Scientist: How does a nanobody grip a largely helical surface that mixes acidic side chains, which are comfortable in water, with hydrophobic patches and scattered positive charges? That is the problem posed by this Tetratrico peptide repeat group 5 domain-containing protein from Alphaproteobacteria.

The target sequence is: MVEPRSADEGVLATLSRAKALIESHDFDSAVQVYFQLLKTELSGPLRGEVLTNLGAALCLLGRSETGPLAQARLDQAHHLLVSALPFRSRIQAPAAWATTRANLAMVHLARYQAGGDRDELLSGHLALDGIEQALSHTGETALRDWATAIRDQLIDLRERRRERR

The starting nanobody is: QVQLQESGGGLVQAGGSLRLSCAASGNTSRILLTGWYRQAPGKEREFVASITTRGSTNYADSVKGRFTISRDNAKNTVYLQMNSLKPEDTAVYYCAVNAGVFGDYRIPFRYWGQGTQVTVSS

Co-folded model of the target and the binder:
């Protein structure tokens, strides 16, 4: 293991390790790395990145589990994603902003699918507000498609809820 | 735990048509986005088309107007209709579904088919 040469190099190297763990689908290890990073001094943009990607990883883990563990991970994911929002400007960083918002919507969808309240569907829809337009002049086609897919699922579930009444 | 079965590939003359199918089975209730990707020899895998559960679509510029993605929800099947085929469309075509969470790192599609060969002769 190579030791960092400066504090900035150490943080960036650790972020690179977390990224590699995410890409290899080792989400449990990535979560541990991100939690340790949050205990250090992070710039606003780096803190936003850590909070967002930690929230995304916890959401994925919560969706693949059941019961109280799933609920706890989804609640943690929600808290972290909301905490990331002040560090991500729709105007100055639309892709980063949209990423955090889409992941927040995904948490609400996951909560509903795990038996949560019907208000989760509205909360998910609100989290997605403005994403497609914010991304319209970016090269973020994959993120735009994913956000649209979440919105479509929320609409489908809302329509099924209406039928149950 | 989604299984994807692709079919419909083959050899076709330039200007011809093919229809690819991607049948999904298993835990399909969590599928958000289904896409087609292709990979020609020596090239990176590239996006072709995608469709949501409600039918919203997106296409790569190179296939717009020639390819159409569609879905049959009753069969859990997504189709790629490929018209006006060109030799440069020759590739292995992969179906993929996105059932994961999408962070800053654009986590790849979680489930992929095995691919089906499309060969367009000049």
């Amino acid at each position: 293991m190579v030791e960092p040469r400066s504090a900035d190099e150490g943080v960036l190297a650790t972020l690179s390790r977390a990224k590699a763990l995410i890409e290899s689908h080792d989400f449990d290890s990535a979560v541990q790395v991100y939690f340790q990073l949050l205990k250090t001094e992070l710039s606003g943009p780096l803190r936003g990145e850590v909070l967002t990607n930690l929230g995304a990883a916890l959401c994925l883990l919560g969706r693949s589990e059941t019961g109280p563990l799933a609920q706890a991970r989804l609640d943690q994911a929600h808290h972290l994603l909301v905490s990331a929002l002040p560090f991500r400007s729709r105007i100055q960083a639309p892709a980063a902003w949209a990423t955090t918002r889409a992941n927040l919507a995904m948490v609400h969808l996951a909560r509903y699918q795990a038996g949560g309240d019907r208000d989760e569907l509205l909360s998910g829809h609100l989290a997605l507000d403005g994403i497609e337009q914010a991304l319209s002049h970016t090269g973020e086609t994959a993120l735009r498609d994913w956000a649209t897919a979440i919105r479509d699922q929320l609409i489908d579930l809302r329509e099924r809820r209406r039928e149950r009444r | 735990q989604v299984q994807l079965q692709e079919s419909g590939g083959g050899l076709v003359q330039a200007g011809g048509s093919l229809r690819l199918s991607c049948a999904a089975s298993g835990n399909t209730s969590r599928i958000l986005l289904t896409g087609w990707y292709r990979q020609a020899p020596g090239k990176e895998r590239e996006f072709v088309a995608s469709i949501t559960t409600r039918g919203s679509t997106n296409y790569a510029d190179s296939v717009k107007g020639r390819f159409t993605i569609s879905r049959d929800n009753a069969k859990n099947t997504v189709y790629l209709q490929m018209n006006s085929l060109k030799p440069e469309d020759t590739a292995v075509y992969y179906c993929a579904v996105n059932a994961g969470v999408f962070g800053d790192y654009r986590i790849p599609f979680r489930y992929w088919g095995q691919g089906t060969q499309v060969t367009v002769s000049s």

Colleague: Every structure and binding effect here is predicted, and none is measured. Numbering runs sequentially along each chain, without an antibody scheme. Each mutant is compared with the parent sequence, meaning the best design so far.

Scientist: In CDR2, binder R54 lies against target D152, I155 and D156, forming salt bridges with D156 and E159. What does R54F do?

Colleague: It is predicted to destabilize the complex greatly, and the mutant cannot be placed reliably on the target. Phenylalanine is bulky but uncharged, so it probably leaves these acidic residues without a suitable partner.

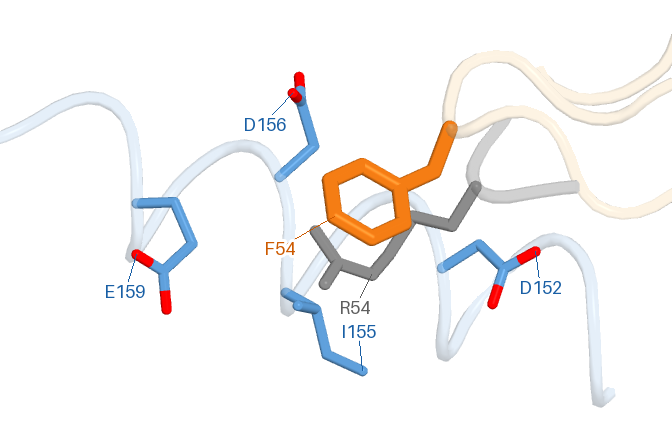
R54F beside target D152, I155, D156 and E159, with the old side chain gray, the new one orange and target residues blue. Dashes in these pictures mark polar contacts in a single prediction; a bond that most other predictions lack is treated as absent in the text.

Scientist: Binder N98 in CDR3 only grazes target W146. What about N98P?

Colleague: Predicted affinity increases, and this mutant becomes the parent sequence. Proline rests against W146, and binder L32 gains contact with target L109 and W146. Binder V101 gains a backbone hydrogen bond to target N103, while binder S29 and A99 lose theirs. Proline may help by offering a nonpolar ring and restricting the loop's shape.

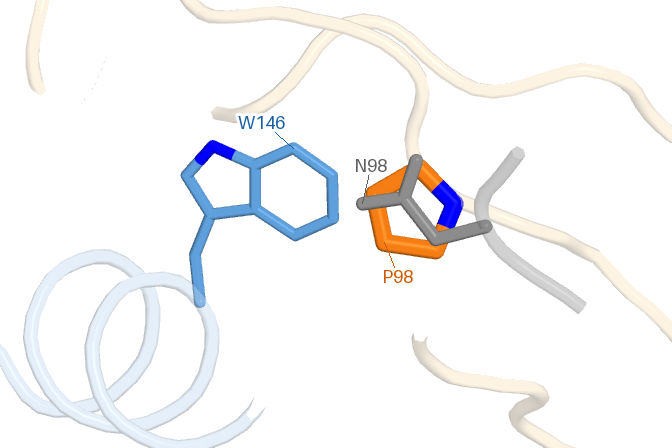
N98P beside target W146.

Scientist: In CDR2, binder S56 hydrogen-bonds to target D152. How does S56N fare?

Colleague: It is inferior by the score. Asparagine keeps that bond and reaches target T148, but binder L32 and F102 lose some packing. The longer side chain may shift the fit elsewhere.

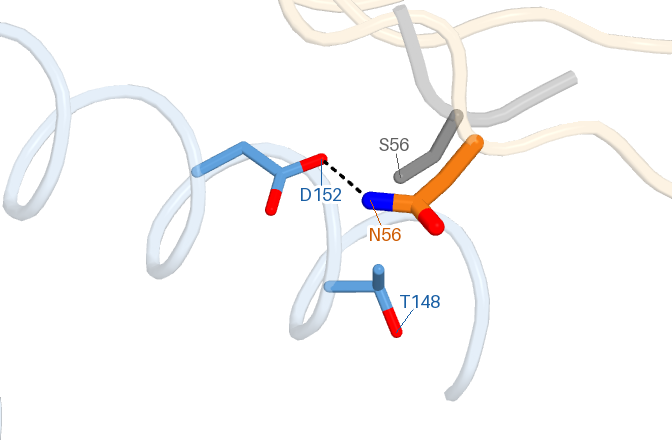
S56N with target T148 and D152.

Scientist: Binder G100 in CDR3 has only slight contact with target W146. What happens with G100R?

Colleague: The mutant is less likely to bind, by the model. The arginine lies against target R63, and binder L32 loses contact with target A149 and I150. Repulsion between positive charges, or lost glycine flexibility, may outweigh the contacts that binder D104 gains.

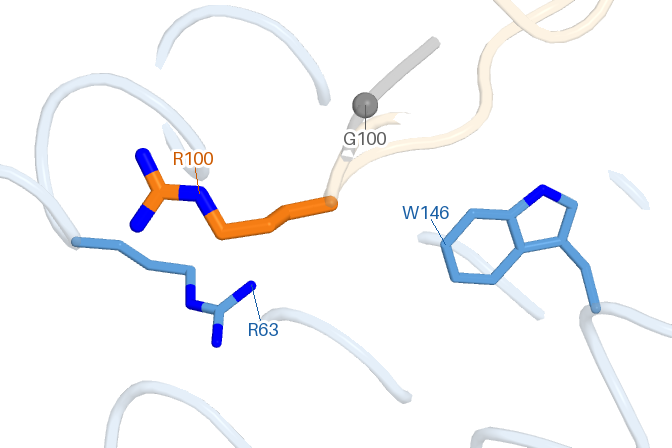
G100R with target R63 and W146, the old binder laid onto the new pose.

Scientist: Binder T53 in CDR2 now hydrogen-bonds to target Q153. What comes of T53S?

Colleague: Predicted affinity decreases. Serine bonds to the backbone of Q153, while binder V101 loses its bond to target N103 and binder F102 leaves target N53. Threonine's methyl group may help orient CDR2, though the local contacts don't explain those CDR3 changes.

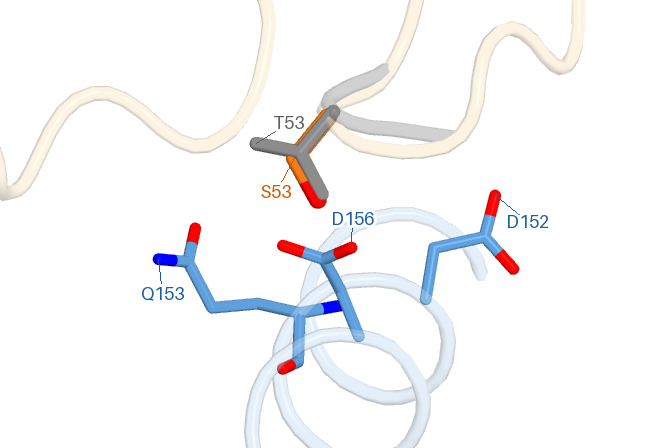
T53S near target D152, Q153 and D156.

Scientist: The backbone of binder G103, in CDR3, hydrogen-bonds to target N53. And G103Y?

Colleague: Predicted affinity is essentially unchanged, so the parent sequence keeps glycine. Tyrosine meets target I22, N53 and A56. Binder V101 trades its contacts with target N103 and W146 for A56, C59 and L60, so gains and losses plausibly cancel.

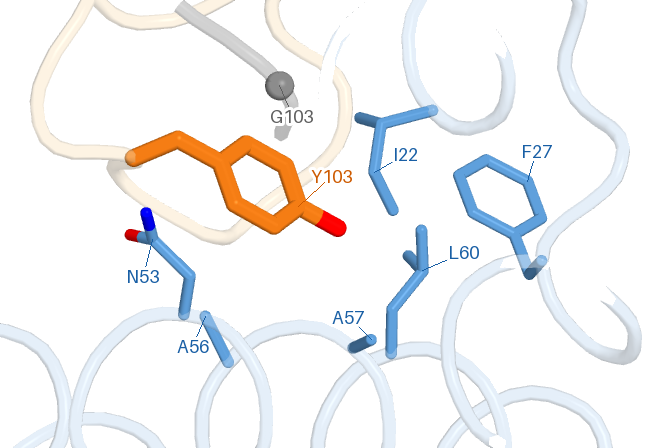
G103Y with target I22, F27, N53, A56, A57 and L60, the old binder overlaid on the new pose.

Scientist: In CDR1, binder L33 sits against target W146 and A149. What is the effect of L33P?

Colleague: This mutant is far less likely to bind, by the model, and no dependable bound arrangement emerges. Proline lacks leucine's reach and its backbone NH, so it could both remove packing and distort the loop.

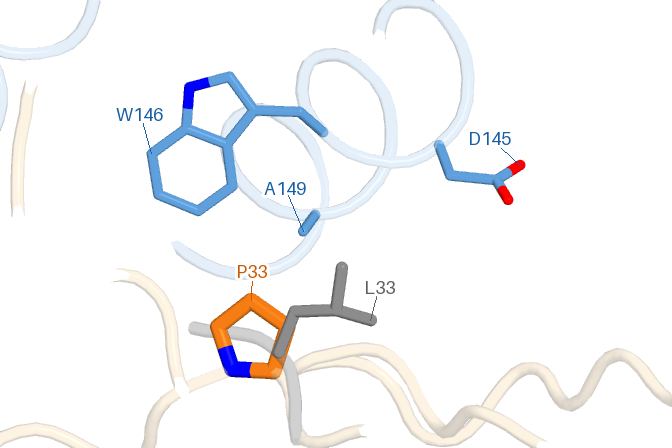
L33P with target D145, W146 and A149, the mutant laid onto the earlier design's pose.

Scientist: Its neighbor L32 nestles among target M106, L109, W146, A149, I150 and Q153. How about L32Y?

Colleague: Predicted affinity decreases sharply, and the binder's placement becomes uncertain. The likely reason is that this mostly hydrophobic pocket fits leucine but cannot accommodate a larger, rigid ring with a polar tip.

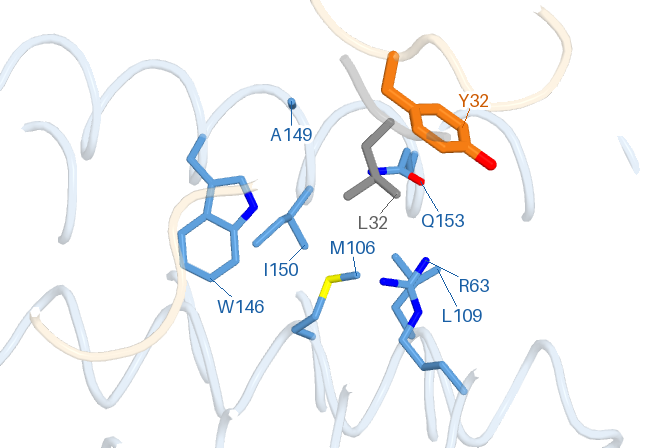
L32Y among target R63, M106, L109, W146, A149, I150 and Q153.

Scientist: Binder R54 still lies along target D152, I155 and D156, with a salt bridge to E159. What does R54G give?

Colleague: A mutant far inferior by the score. Glycine retains only a glancing contact with D152. Since neither a large neutral side chain nor the absence of one substitutes for arginine, a positive charge with long reach probably matters here.

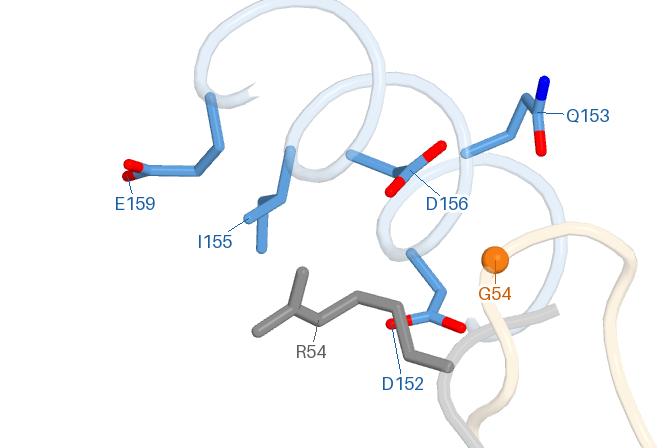
R54G beside target D152, Q153, I155, D156 and E159.

Scientist: Binder F109 in CDR3 contacts target I22, H25 and F27. What follows from F109K?

Colleague: The mutation is predicted to destabilize the complex. Lysine keeps only the H25 contact, and binder V101 and F102 change partners. A flexible, charged side chain presumably covers this largely nonpolar patch less well than a ring.

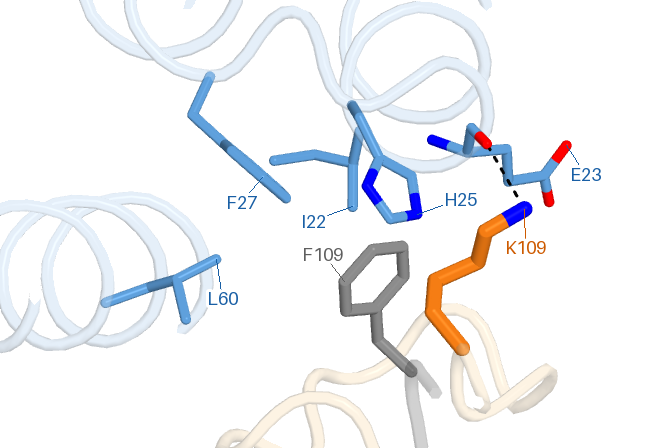
F109K with target I22, E23, H25, F27 and L60.

Scientist: Binder Y105, also in CDR3, currently rests on target A95 and A96. How does Y105I compare?

Colleague: It is less likely to bind, by the model. Isoleucine touches target K19 instead, and binder L32 loses contact with target A149. The branched side chain may seat the loop differently, but tyrosine's own partners vary between designs, so that explanation is tentative.

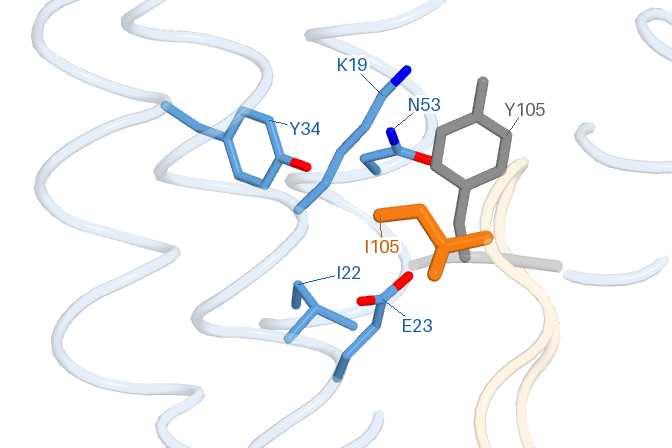
Y105I with target K19, I22, E23, Y34 and N53, the old binder superimposed on the new pose.

Scientist: Further along CDR3, binder P108 just brushes target A142. What about P108Q?

Colleague: It is superior by the score and joins N98P in the parent sequence. Glutamine lies against target I22, with no other contact changes. Its reach, or the release of proline's backbone constraint, may let the loop settle better.

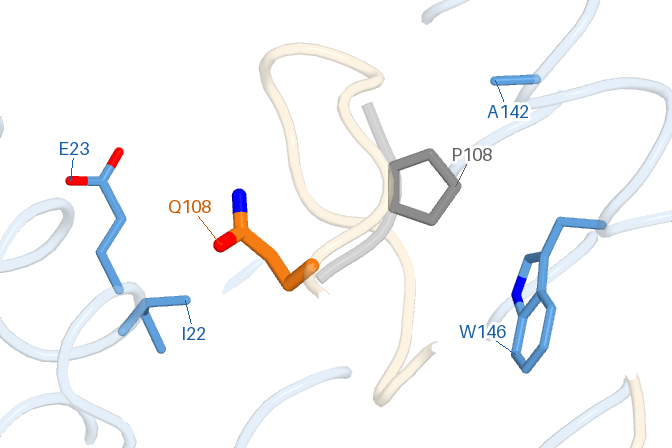
P108Q with target I22, E23, A142 and W146.

Scientist: Binder S50 in CDR2 now makes only marginal contact with target D145. What happens with S50F?

Colleague: Predicted affinity decreases greatly. The ring presses against D145, while binder L32 loses target A149 and binder V101 loses target L143. Covering a carboxylate with a bulky group that offers no hydrogen bond is probably costly.

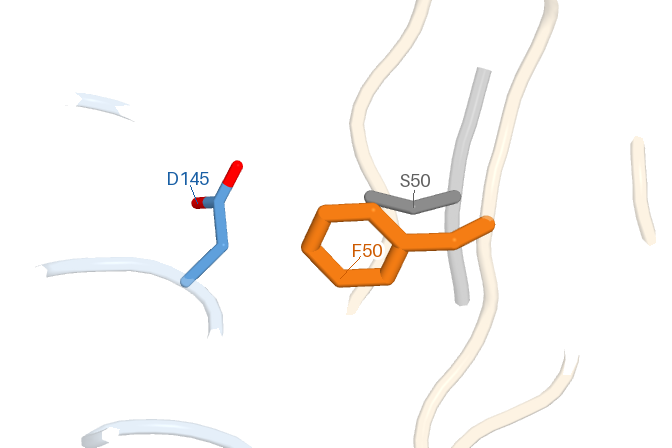
S50F beside target D145.

Scientist: Binder I107 in CDR3 touches target A142 and W146. How does I107F fare?

Colleague: It is predicted to stabilize the complex and enters the parent sequence. Phenylalanine occupies a different patch, target K19, I22 and E23. Binder G103 gains a backbone hydrogen bond to target R88, and binder R106 and F109 gain contact with target E140 and I22, respectively. The ring may suit I22 and the carbon stems of its charged neighbors, helping to seat the rest of CDR3.

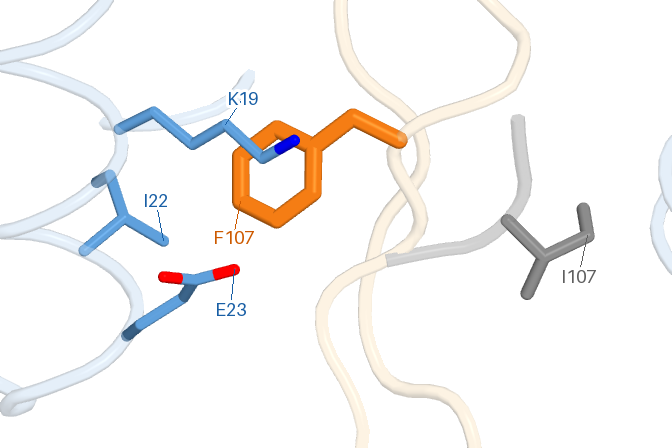
I107F with target K19, I22 and E23, the old binder laid onto the new pose.

Scientist: Binder P98 rests against target W146. What does P98K do?

Colleague: The mutant is far inferior by the score, so proline stays. Lysine finds no consistent partner, binder V101 loses target T99, and binder Y105 loses target A96. With asparagine also behind proline, this suggests that the position favors a compact, constrained ring over a flexible polar chain.

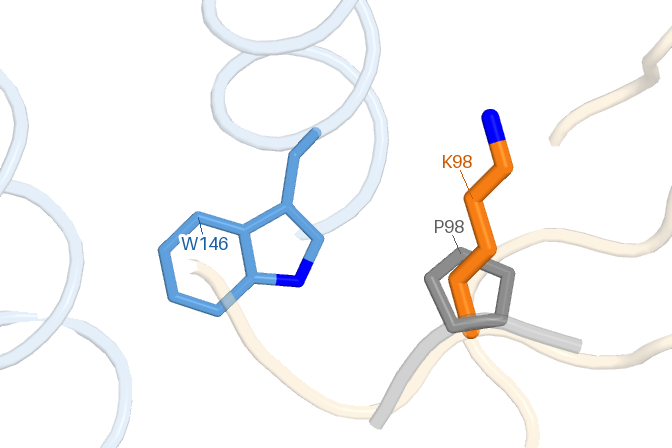
P98K beside target W146.

Scientist: Which design comes out best overall?

Colleague: The one carrying N98P, I107F and P108Q, all in CDR3. It is far more likely to bind than the starting nanobody, by the model, and its interface is predicted with confidence.

Its sequence is: QVQLQESGGGLVQAGGSLRLSCAASGNTSRILLTGWYRQAPGKEREFVASITTRGSTNYADSVKGRFTISRDNAKNTVYLQMNSLKPEDTAVYYCAVPAGVFGDYRFQFRYWGQGTQVTVSS

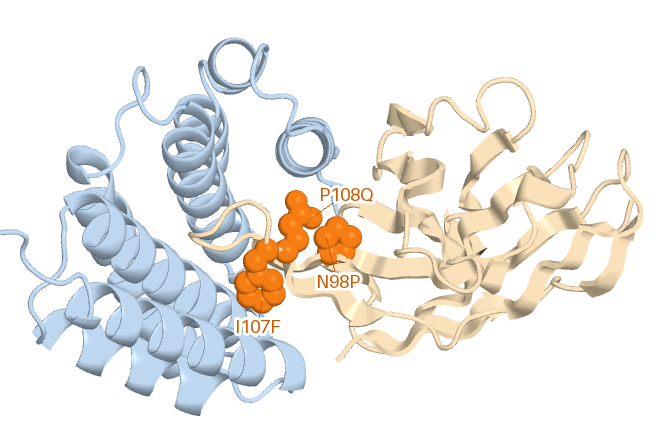
The whole final complex, with the target pale blue, the binder pale orange and the side chains changed by N98P, I107F and P108Q as orange spheres.

Scientist: So what does this target want from a binder?

Colleague: In CDR1, the predictions favor leucines at binder positions 32 and 33, against the surface around target W146 and A149. In CDR2, they favor R54 reaching target D156 and E159, supported by hydrogen bonds from binder T52 and S56 to target D152, binder T53 to target Q153, and binder N58 to target D145.

In CDR3, they favor proline at 98 against target W146, tyrosine at 105, glutamine over proline at 108, and phenylalanines at 107 and 109 around target I22. Binder V101 and F102 add nonpolar contact, and binder R106 pairs with target E140, although no mutant tests these directly.

The predictions argue against bulky rings at binder positions 32 and 50, proline at 33, removing the charge at 54, and adding positive charge at 98, 100 or 109. Even among similar polar side chains, they favor keeping threonine at 53 and serine at 56.